Q: What are the two sequences?

A: The target is a DUF6292 domain-containing protein from Pseudonocardiaceae, possibly a single domain of it: MELEQHGPSARGLRHYVQLVREAMGLSGDSSCVQLEPPVNAYLALEGRLSSFPALDVALTWDEENGWALAVEARCCDDLLVLSYLDSGVLPPPRTVARFAAGMLEGTLHQHPEPPRFRSAGSADDLPRQLAAYA

The starting binder is a nanobody, numbered sequentially along its chain: QVKLEESGGGLVQAGGSLRLSCAASGRTSSLNVAGWFRQTPGKERELVAAITLSSGIAHYADSVKGRFTISRDNAKSTVYLQMNSLKPEDTAVYYCAAGSGTTFRNYWGPGTQVTVSS

In silico complex, binder last:
């Protein structure tokens, strides 16, 4: 997607990510959004995987694959994806929160292959769906 | 783009050892974390070991701690998995993966079969 920095779709994405952050009970400085294609977002988690307790954990989002849970060596710099949420590119914030909790608790299986919901160049209604969150 | 290629898989008896290699080619300077996943038949891939390429700090799943060692040789753009004291339950296709902070995507190798006979 080509998004304008102050347009309704960009505001919608920032608000959607805020709603996910709030559903997780996280602070406002735990997330960032990048509007250069492929449009993406990042959300640092406070929890740890029981199997890899020394790795930092994050949620990532991009316009092609939706949400994923990843581990990182340093914040926002290096990520290895462990699992994608197979619920479409823009699932409800509570669905994302349940996915993250399940992964941290070890109750969900890992699905590290990207679901490929869309391409960044697709002519679809994702910009309109994001604008509804504005 | 980055291409990953595994080697070193094969058939080994329980208690034996294998060393897997993962050679990276292309624009490898953007890679900062690498890992080995494994997939048993009928299950999803799971992370077994991970390494921070700059520091060499390694992390392991509980099922392989003390038996497996991940390491890297940055000059060769290669990551290794030394597998000792192998058990039949270690039988899987082993995949090398590397993460890039710019795309939130793993690069994957095609996988190498490890078979541990009793």
């Amino acid at each position: 997607m080509e998004l304008e920095q102050h347009g309704p779709s960009a505001r919608g994405l920032r608000h959607y990510v805020q709603l996910v952050r709030e559903a997780m009970g996280l602070s406002g400085d735990s997330s960032c959004v990048q509007l250069e294609p492929p449009v993406n977002a990042y959300l640092a988690l406070e929890g740890r995987l029981s199997s890899f307790p020394a790795l930092d954990v994050a949620l990532t989002w991009d316009e092609e694959n939706g949400w994923a849970l990843a581990v990182e060596a340093r914040c926002c710099d290096d990520l290895l994806v462990l699992s994608y949420l197979d619920s479409g590119v823009l699932p409800p914030p509570r669905t994302v929160a349940r996915f993250a909790a399940g992964m941290l608790e070890g109750t969900l299986h890992q699905h590290p292959e990207p679901p490929r919901f869309r391409s960044a160049g697709s002519a679809d209604d994702l910009p309109r769906q994001l604008a509804a969150y504005a | 783009q980055v291409k990953l290629e595994e080697s070193g898989g094969g058939l080994v008896q329980a208690g034996g050892s294998l060393r897997l290699s993962c050679a990276a080619s292309g624009r490898t300077s953007s890679l900062n974390v690498a890992g080995w996943f494994r997939q048993t038949p009928g299950k999803e891939r799971e992370l077994v070991a991970a390494i921070t390429l700059s520091s060499g700090i390694a992390h392991y799943a509980d099922s392989v701690k003390g038996r497996f060692t991940i390491s890297r040789d940055n000059a060769k753009s290669t990551v290794y998995l030394q597998m000792n004291s192998l058990k039949p339950e270690d039988t899987a296709v082993y995949y090398c993966a590397a993460g890039s902070g710019t795309t939130f995507r793993n690069y994957w190798g095609p996988g190498t079969q490890v078979t541990v006979s009793s």

Q: Where does it sit?

A: Its CDR1, CDR3 and framework cover the target strand carrying L79, L80, V81 and L82, beside the acidic loop residues D77 and D78. CDR2 reaches the target's A54, L55 and A73, and the framework also meets the target's F52 and Q110 to E113. All structures and binding effects here come from prediction rather than measurement.

Q: Taking this design as the reference, what do G101A and T103Q do in CDR3?

A: The variant comes out level in the prediction. A101 rests against the target's D77, replacing glycine's backbone hydrogen bond, while Q103, like threonine, only grazes the target's D62. Neither is kept.

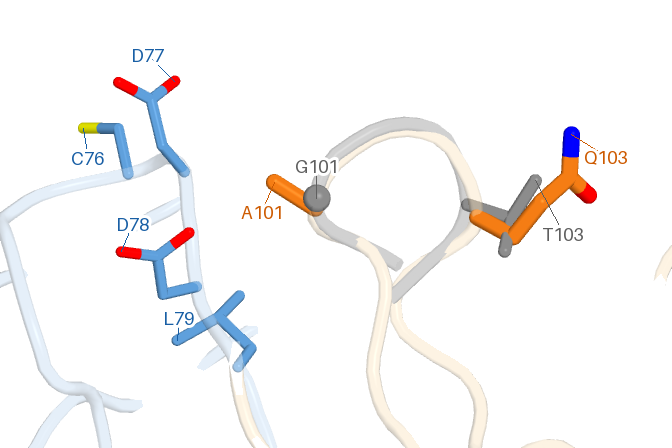
G101A and T103Q near target C76 to L79, with old side chains gray, new ones orange and target residues blue. Each close-up shows one of several predicted models, with close polar atoms joined by dashes; the discussion ignores those that don't recur across predictions.

Q: What about A97S with G99K, also in CDR3?

A: They are computed to be highly unfavorable. The original small residues skim the target's L80, and G99 also L79. The variant has no reliable placement; a long, charged lysine may suit those leucines poorly, but the substitutions are not separated.

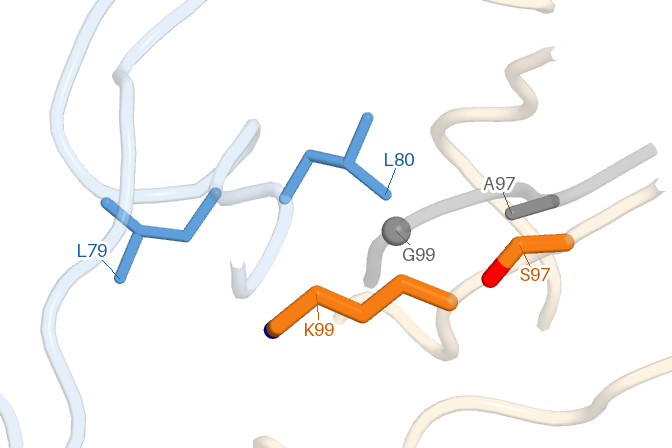
G99K and A97S beside target L79 and L80.

Q: And A97M with G101D?

A: This pair falls far behind in the prediction, leaving the binding mode uncertain. Methionine adds bulk near the target's L80, and aspartate puts negative charge where glycine bonded to the target's acidic D77. Either could be responsible.

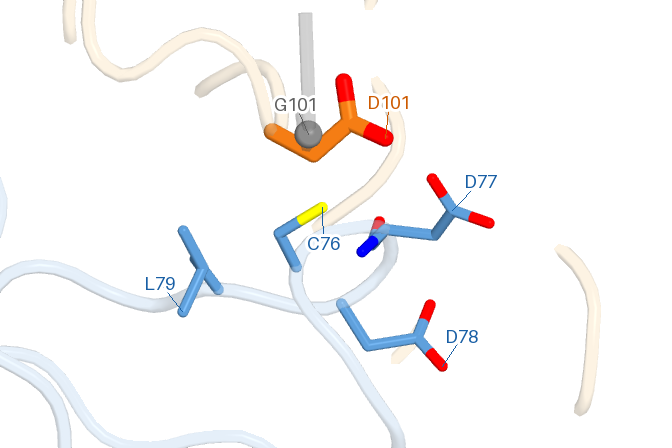
G101D beside target C76 to L79.

Q: What does A97I do alone?

A: It is expected to give a much weaker binder. Isoleucine presses against the target's L80, which alanine only brushed, but binder V33 loses L79, F37 loses L80, and L47 loses its backbone hydrogen bond to Q110. The added bulk seems to displace its neighbors.

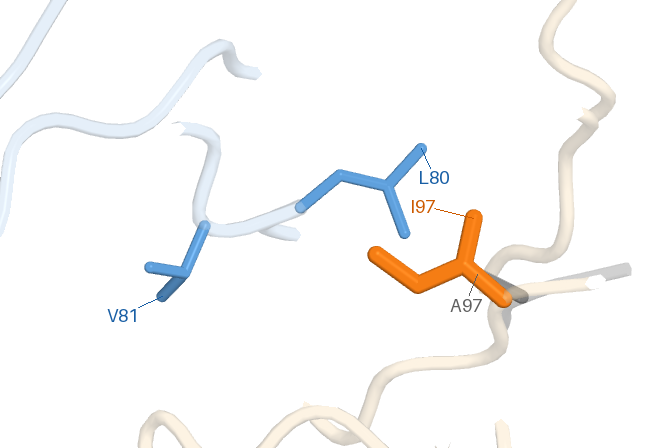
A97I with target L80 and V81.

Q: How about A34L in CDR1 with N106D in CDR3?

A: The variant is far inferior by the score, and its position is unresolved. A34 lay just within reach of the target's L80, while N106 touched V81 and hydrogen-bonded to its backbone. Leucine may crowd the strand, and aspartate lacks asparagine's hydrogen-donating amide.

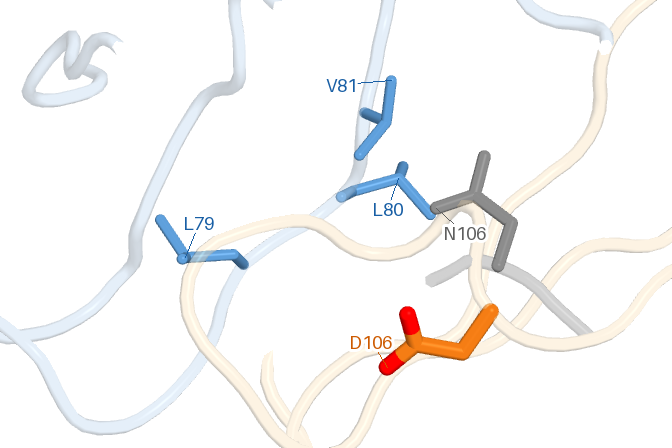
N106D near target L79, L80 and V81, with the variant laid onto the earlier design's pose.

Q: What happens with G99V?

A: It is computed to be strongly unfavorable. Valine makes fuller contact with the target's L79 and L80, and binder R45 and W108 gain hydrogen bonds. However, R45 loses its salt bridge to the target's E113, F37 leaves P112, and E44 leaves H111, suggesting that the whole binder shifts.

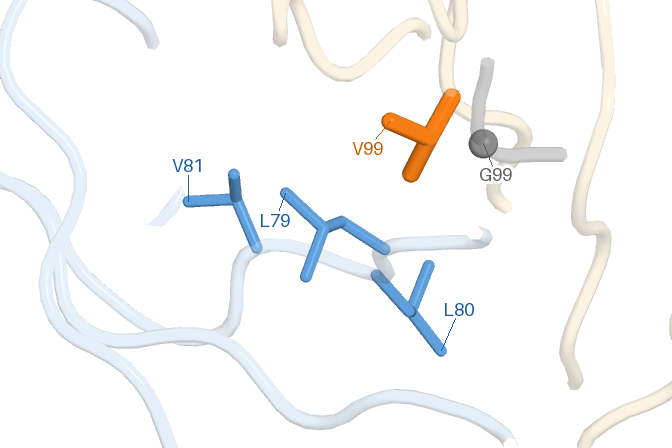
G99V with target L79, L80 and V81.

Q: And A34V with G99W?

A: They come out far behind in the prediction, without a dependable pose. Both enlarge small residues lying near the target's L80, so crowding is plausible.

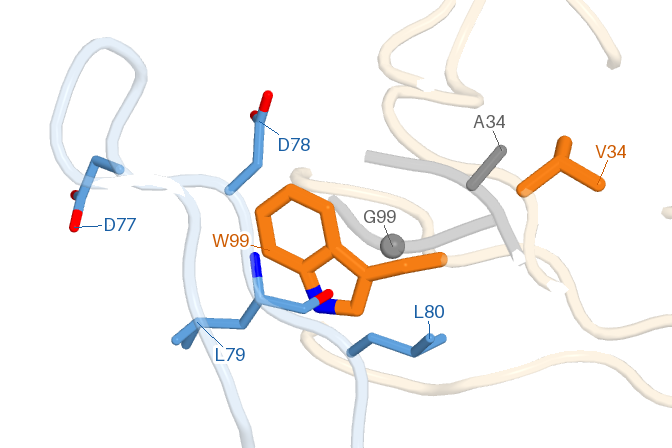
G99W and A34V near target D77 to L80.

Q: What do F104I and N106G do in CDR3?

A: A much weaker binder is expected, with no settled placement. The pair removes the aromatic ring lying against the target's N40, T60 and L79, along with the amide that bonds to V81. Either loss might matter.

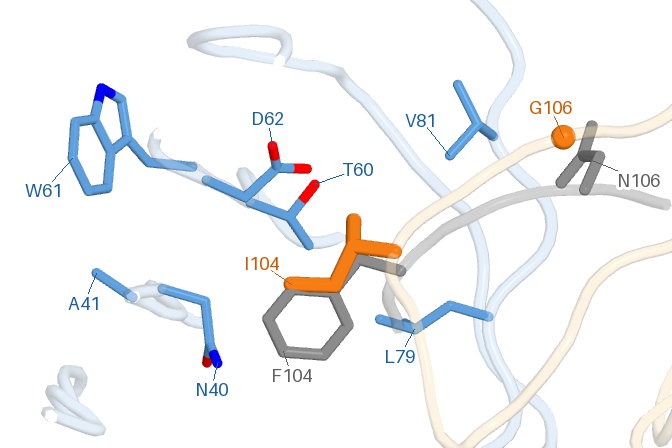
F104I and N106G with target residues including N40, T60, L79 and V81.

Q: What about N32I in CDR1 with F104P?

A: By the score this is greatly inferior, and no trustworthy pose emerges. Isoleucine's side chain cannot reproduce N32's hydrogen bond to the target's D78. Proline restricts the backbone and probably cannot cover the surface that F104 did.

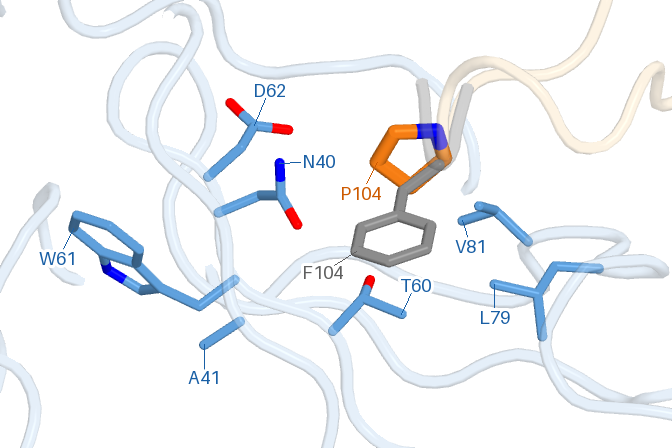
F104P with target residues including N40, T60 and L79.

Q: What does S55D do in CDR2?

A: It is computed to be favorable and becomes the reference. Neither serine nor aspartate holds a steady target contact in this comparison, so contacts leave the gain unexplained.

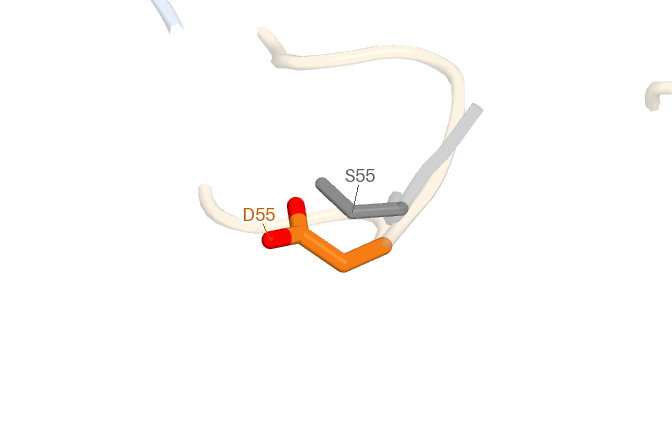
S55D, with no target residue close enough to draw.

Q: And H59K in CDR2 with G101R in CDR3?

A: The pair comes out ahead in the prediction and is carried forward. K59 retains histidine's contacts with the target's F52, A54 and L55. R101 lies against the target's D77, which glycine only skimmed in this reference; positive charge may suit that acidic loop, though no salt bridge appears. Binder E44 gains hydrogen bonds to the target's H109 and Q110, while F37, L47 and T52 lose contact with L80, L82 and A73, respectively. Neither substitution can be credited alone.

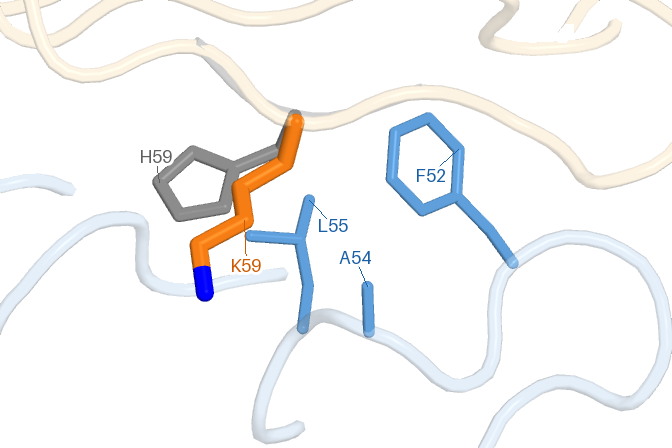
H59K with target F52, A54 and L55, with the old binder laid onto the new pose.

Q: How do G99M and R105G fare in CDR3?

A: They are inferior by the score. G105 removes a positive charge near the target's R116 and makes a backbone hydrogen bond to Y84. M99 leans on the target's L79, but binder V33 loses that leucine and N32 no longer rests against D78. Enlarging position 99 may again disturb neighbors, though this setback is milder.

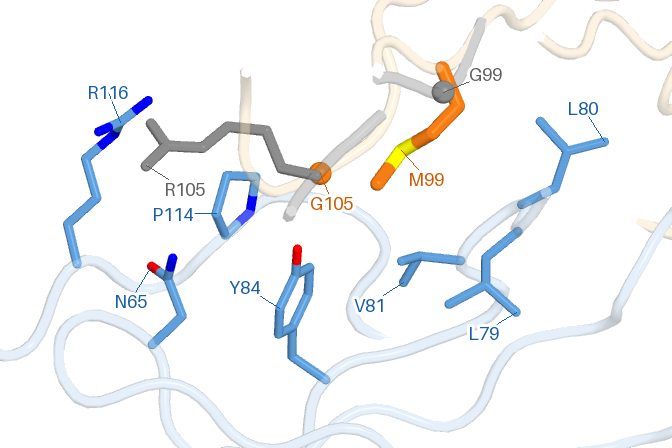
R105G and G99M with target residues including L79, Y84 and R116.

Q: What about G99I with N106Y?

A: The combination is computed to be very unfavorable, with no reliable arrangement. Isoleucine adds bulk by the target's L79 and L80, and tyrosine probably cannot reproduce asparagine's close fit and bond to V81.

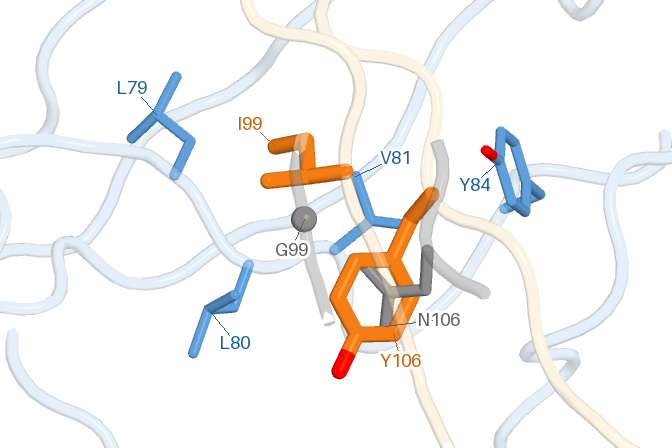
N106Y and G99I near target L79, L80, V81 and Y84.

Q: And T102G with R105K, both in CDR3?

A: This variant is expected to be a stronger binder and becomes the reference. Position 102 has no lasting target contact before or after. K105 gains contact with the target's P114, although its charge remains near R116. Binder F104 adds the target's W61, while V33 loses L79. Glycine may let the loop settle differently, but the contributions are not isolated.

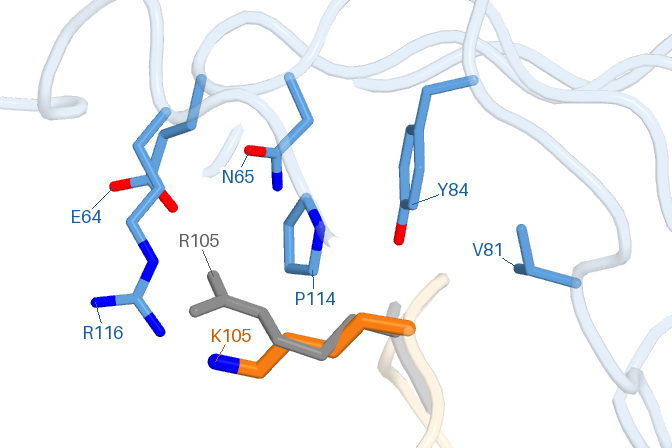
R105K with target residues including Y84, P114 and R116.

Q: What do K105L and N106F do?

A: They land far behind in the prediction, with the pose in doubt. Leucine replaces the lysine touching the target's P114 and removes a charge near R116, but phenylalanine's side chain cannot hydrogen-bond to V81, which may outweigh any relief.

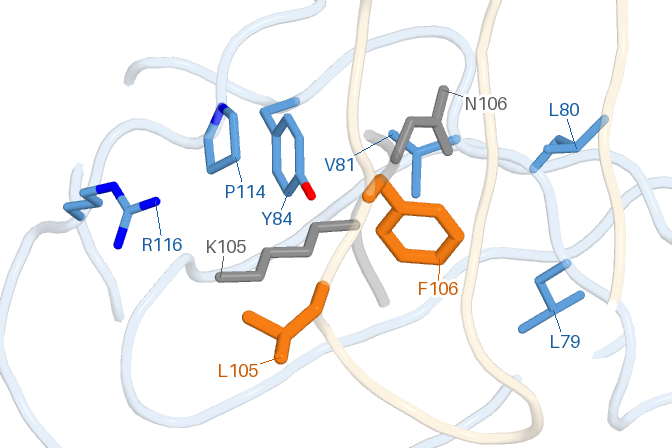
K105L and N106F with target residues including V81, P114 and R116.

Q: How about G35F in CDR1?

A: It is markedly inferior by the score. The ring contacts the target's V71 and L80, where glycine only brushed L80. Binder V33 trades L80 for A73 and F37 regains L80, but the binder's D62 loses its backbone hydrogen bond to S51 and its contact with P53. Filling this space apparently pries another edge loose.

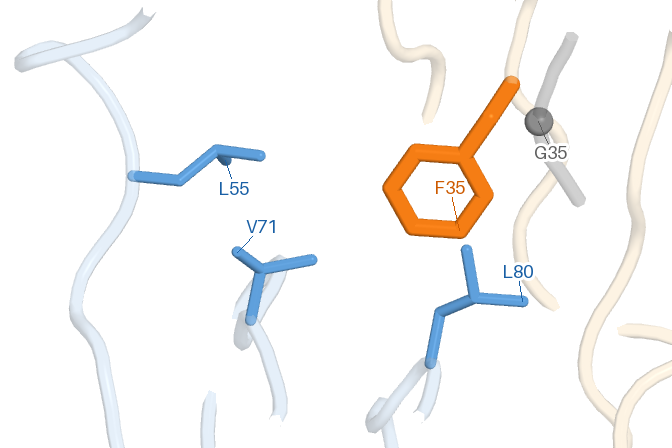
G35F with target L55, V71 and L80.

Q: And D55S with N106D?

A: A far weaker binder is expected, with no convincing placement. In the current reference, D55 forms a salt bridge with the target's R74, which serine cannot make. N106D again removes the amide that bonds to V81, so both substitutions may contribute.

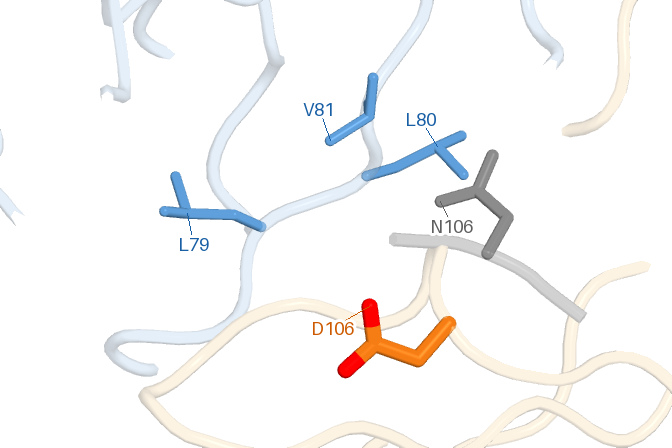
N106D near target L79, L80 and V81.

Q: Which design is best overall?

A: The one carrying S55D, H59K, G101R, T102G and R105K. It comes out far ahead of the start in the prediction, with a confidently modelled interface: QVKLEESGGGLVQAGGSLRLSCAASGRTSSLNVAGWFRQTPGKERELVAAITLSDGIAKYADSVKGRFTISRDNAKSTVYLQMNSLKPEDTAVYYCAAGSRGTFKNYWGPGTQVTVSS

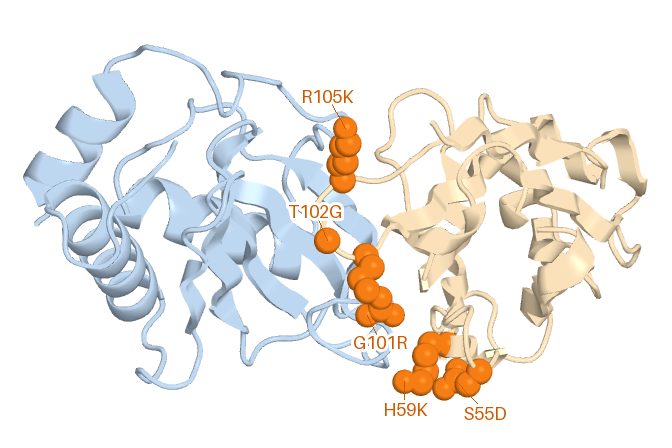
The final complex, with the target pale blue, the binder pale orange and side chains that differ from the start as orange spheres.

Q: What does this target want from a binder?

A: The predictions favor small residues at binder positions 34, 35, 97 and 99, over the target's L79 and L80. Around them, they favor hydrophobic V33 on L80, F37 on L82, L47 on F52 and W108 on P112, with aromatic F104 against N40, T60, W61 and L79.

The favored polar contacts pair binder N32 with D77 and D78, N106 with the V81 backbone, E44 with H109 and Q110, D62 with the S51 backbone, and acidic D55 with R74. K59, R101, G102 and K105 are favored too, though only as parts of pairs.

The predictions argue most directly against bulk at 35, 97 and 99, where extra hydrophobic contact costs interactions elsewhere. Enlarging A34 or replacing N32, F104 or N106 also looks risky, although that evidence comes only from paired substitutions.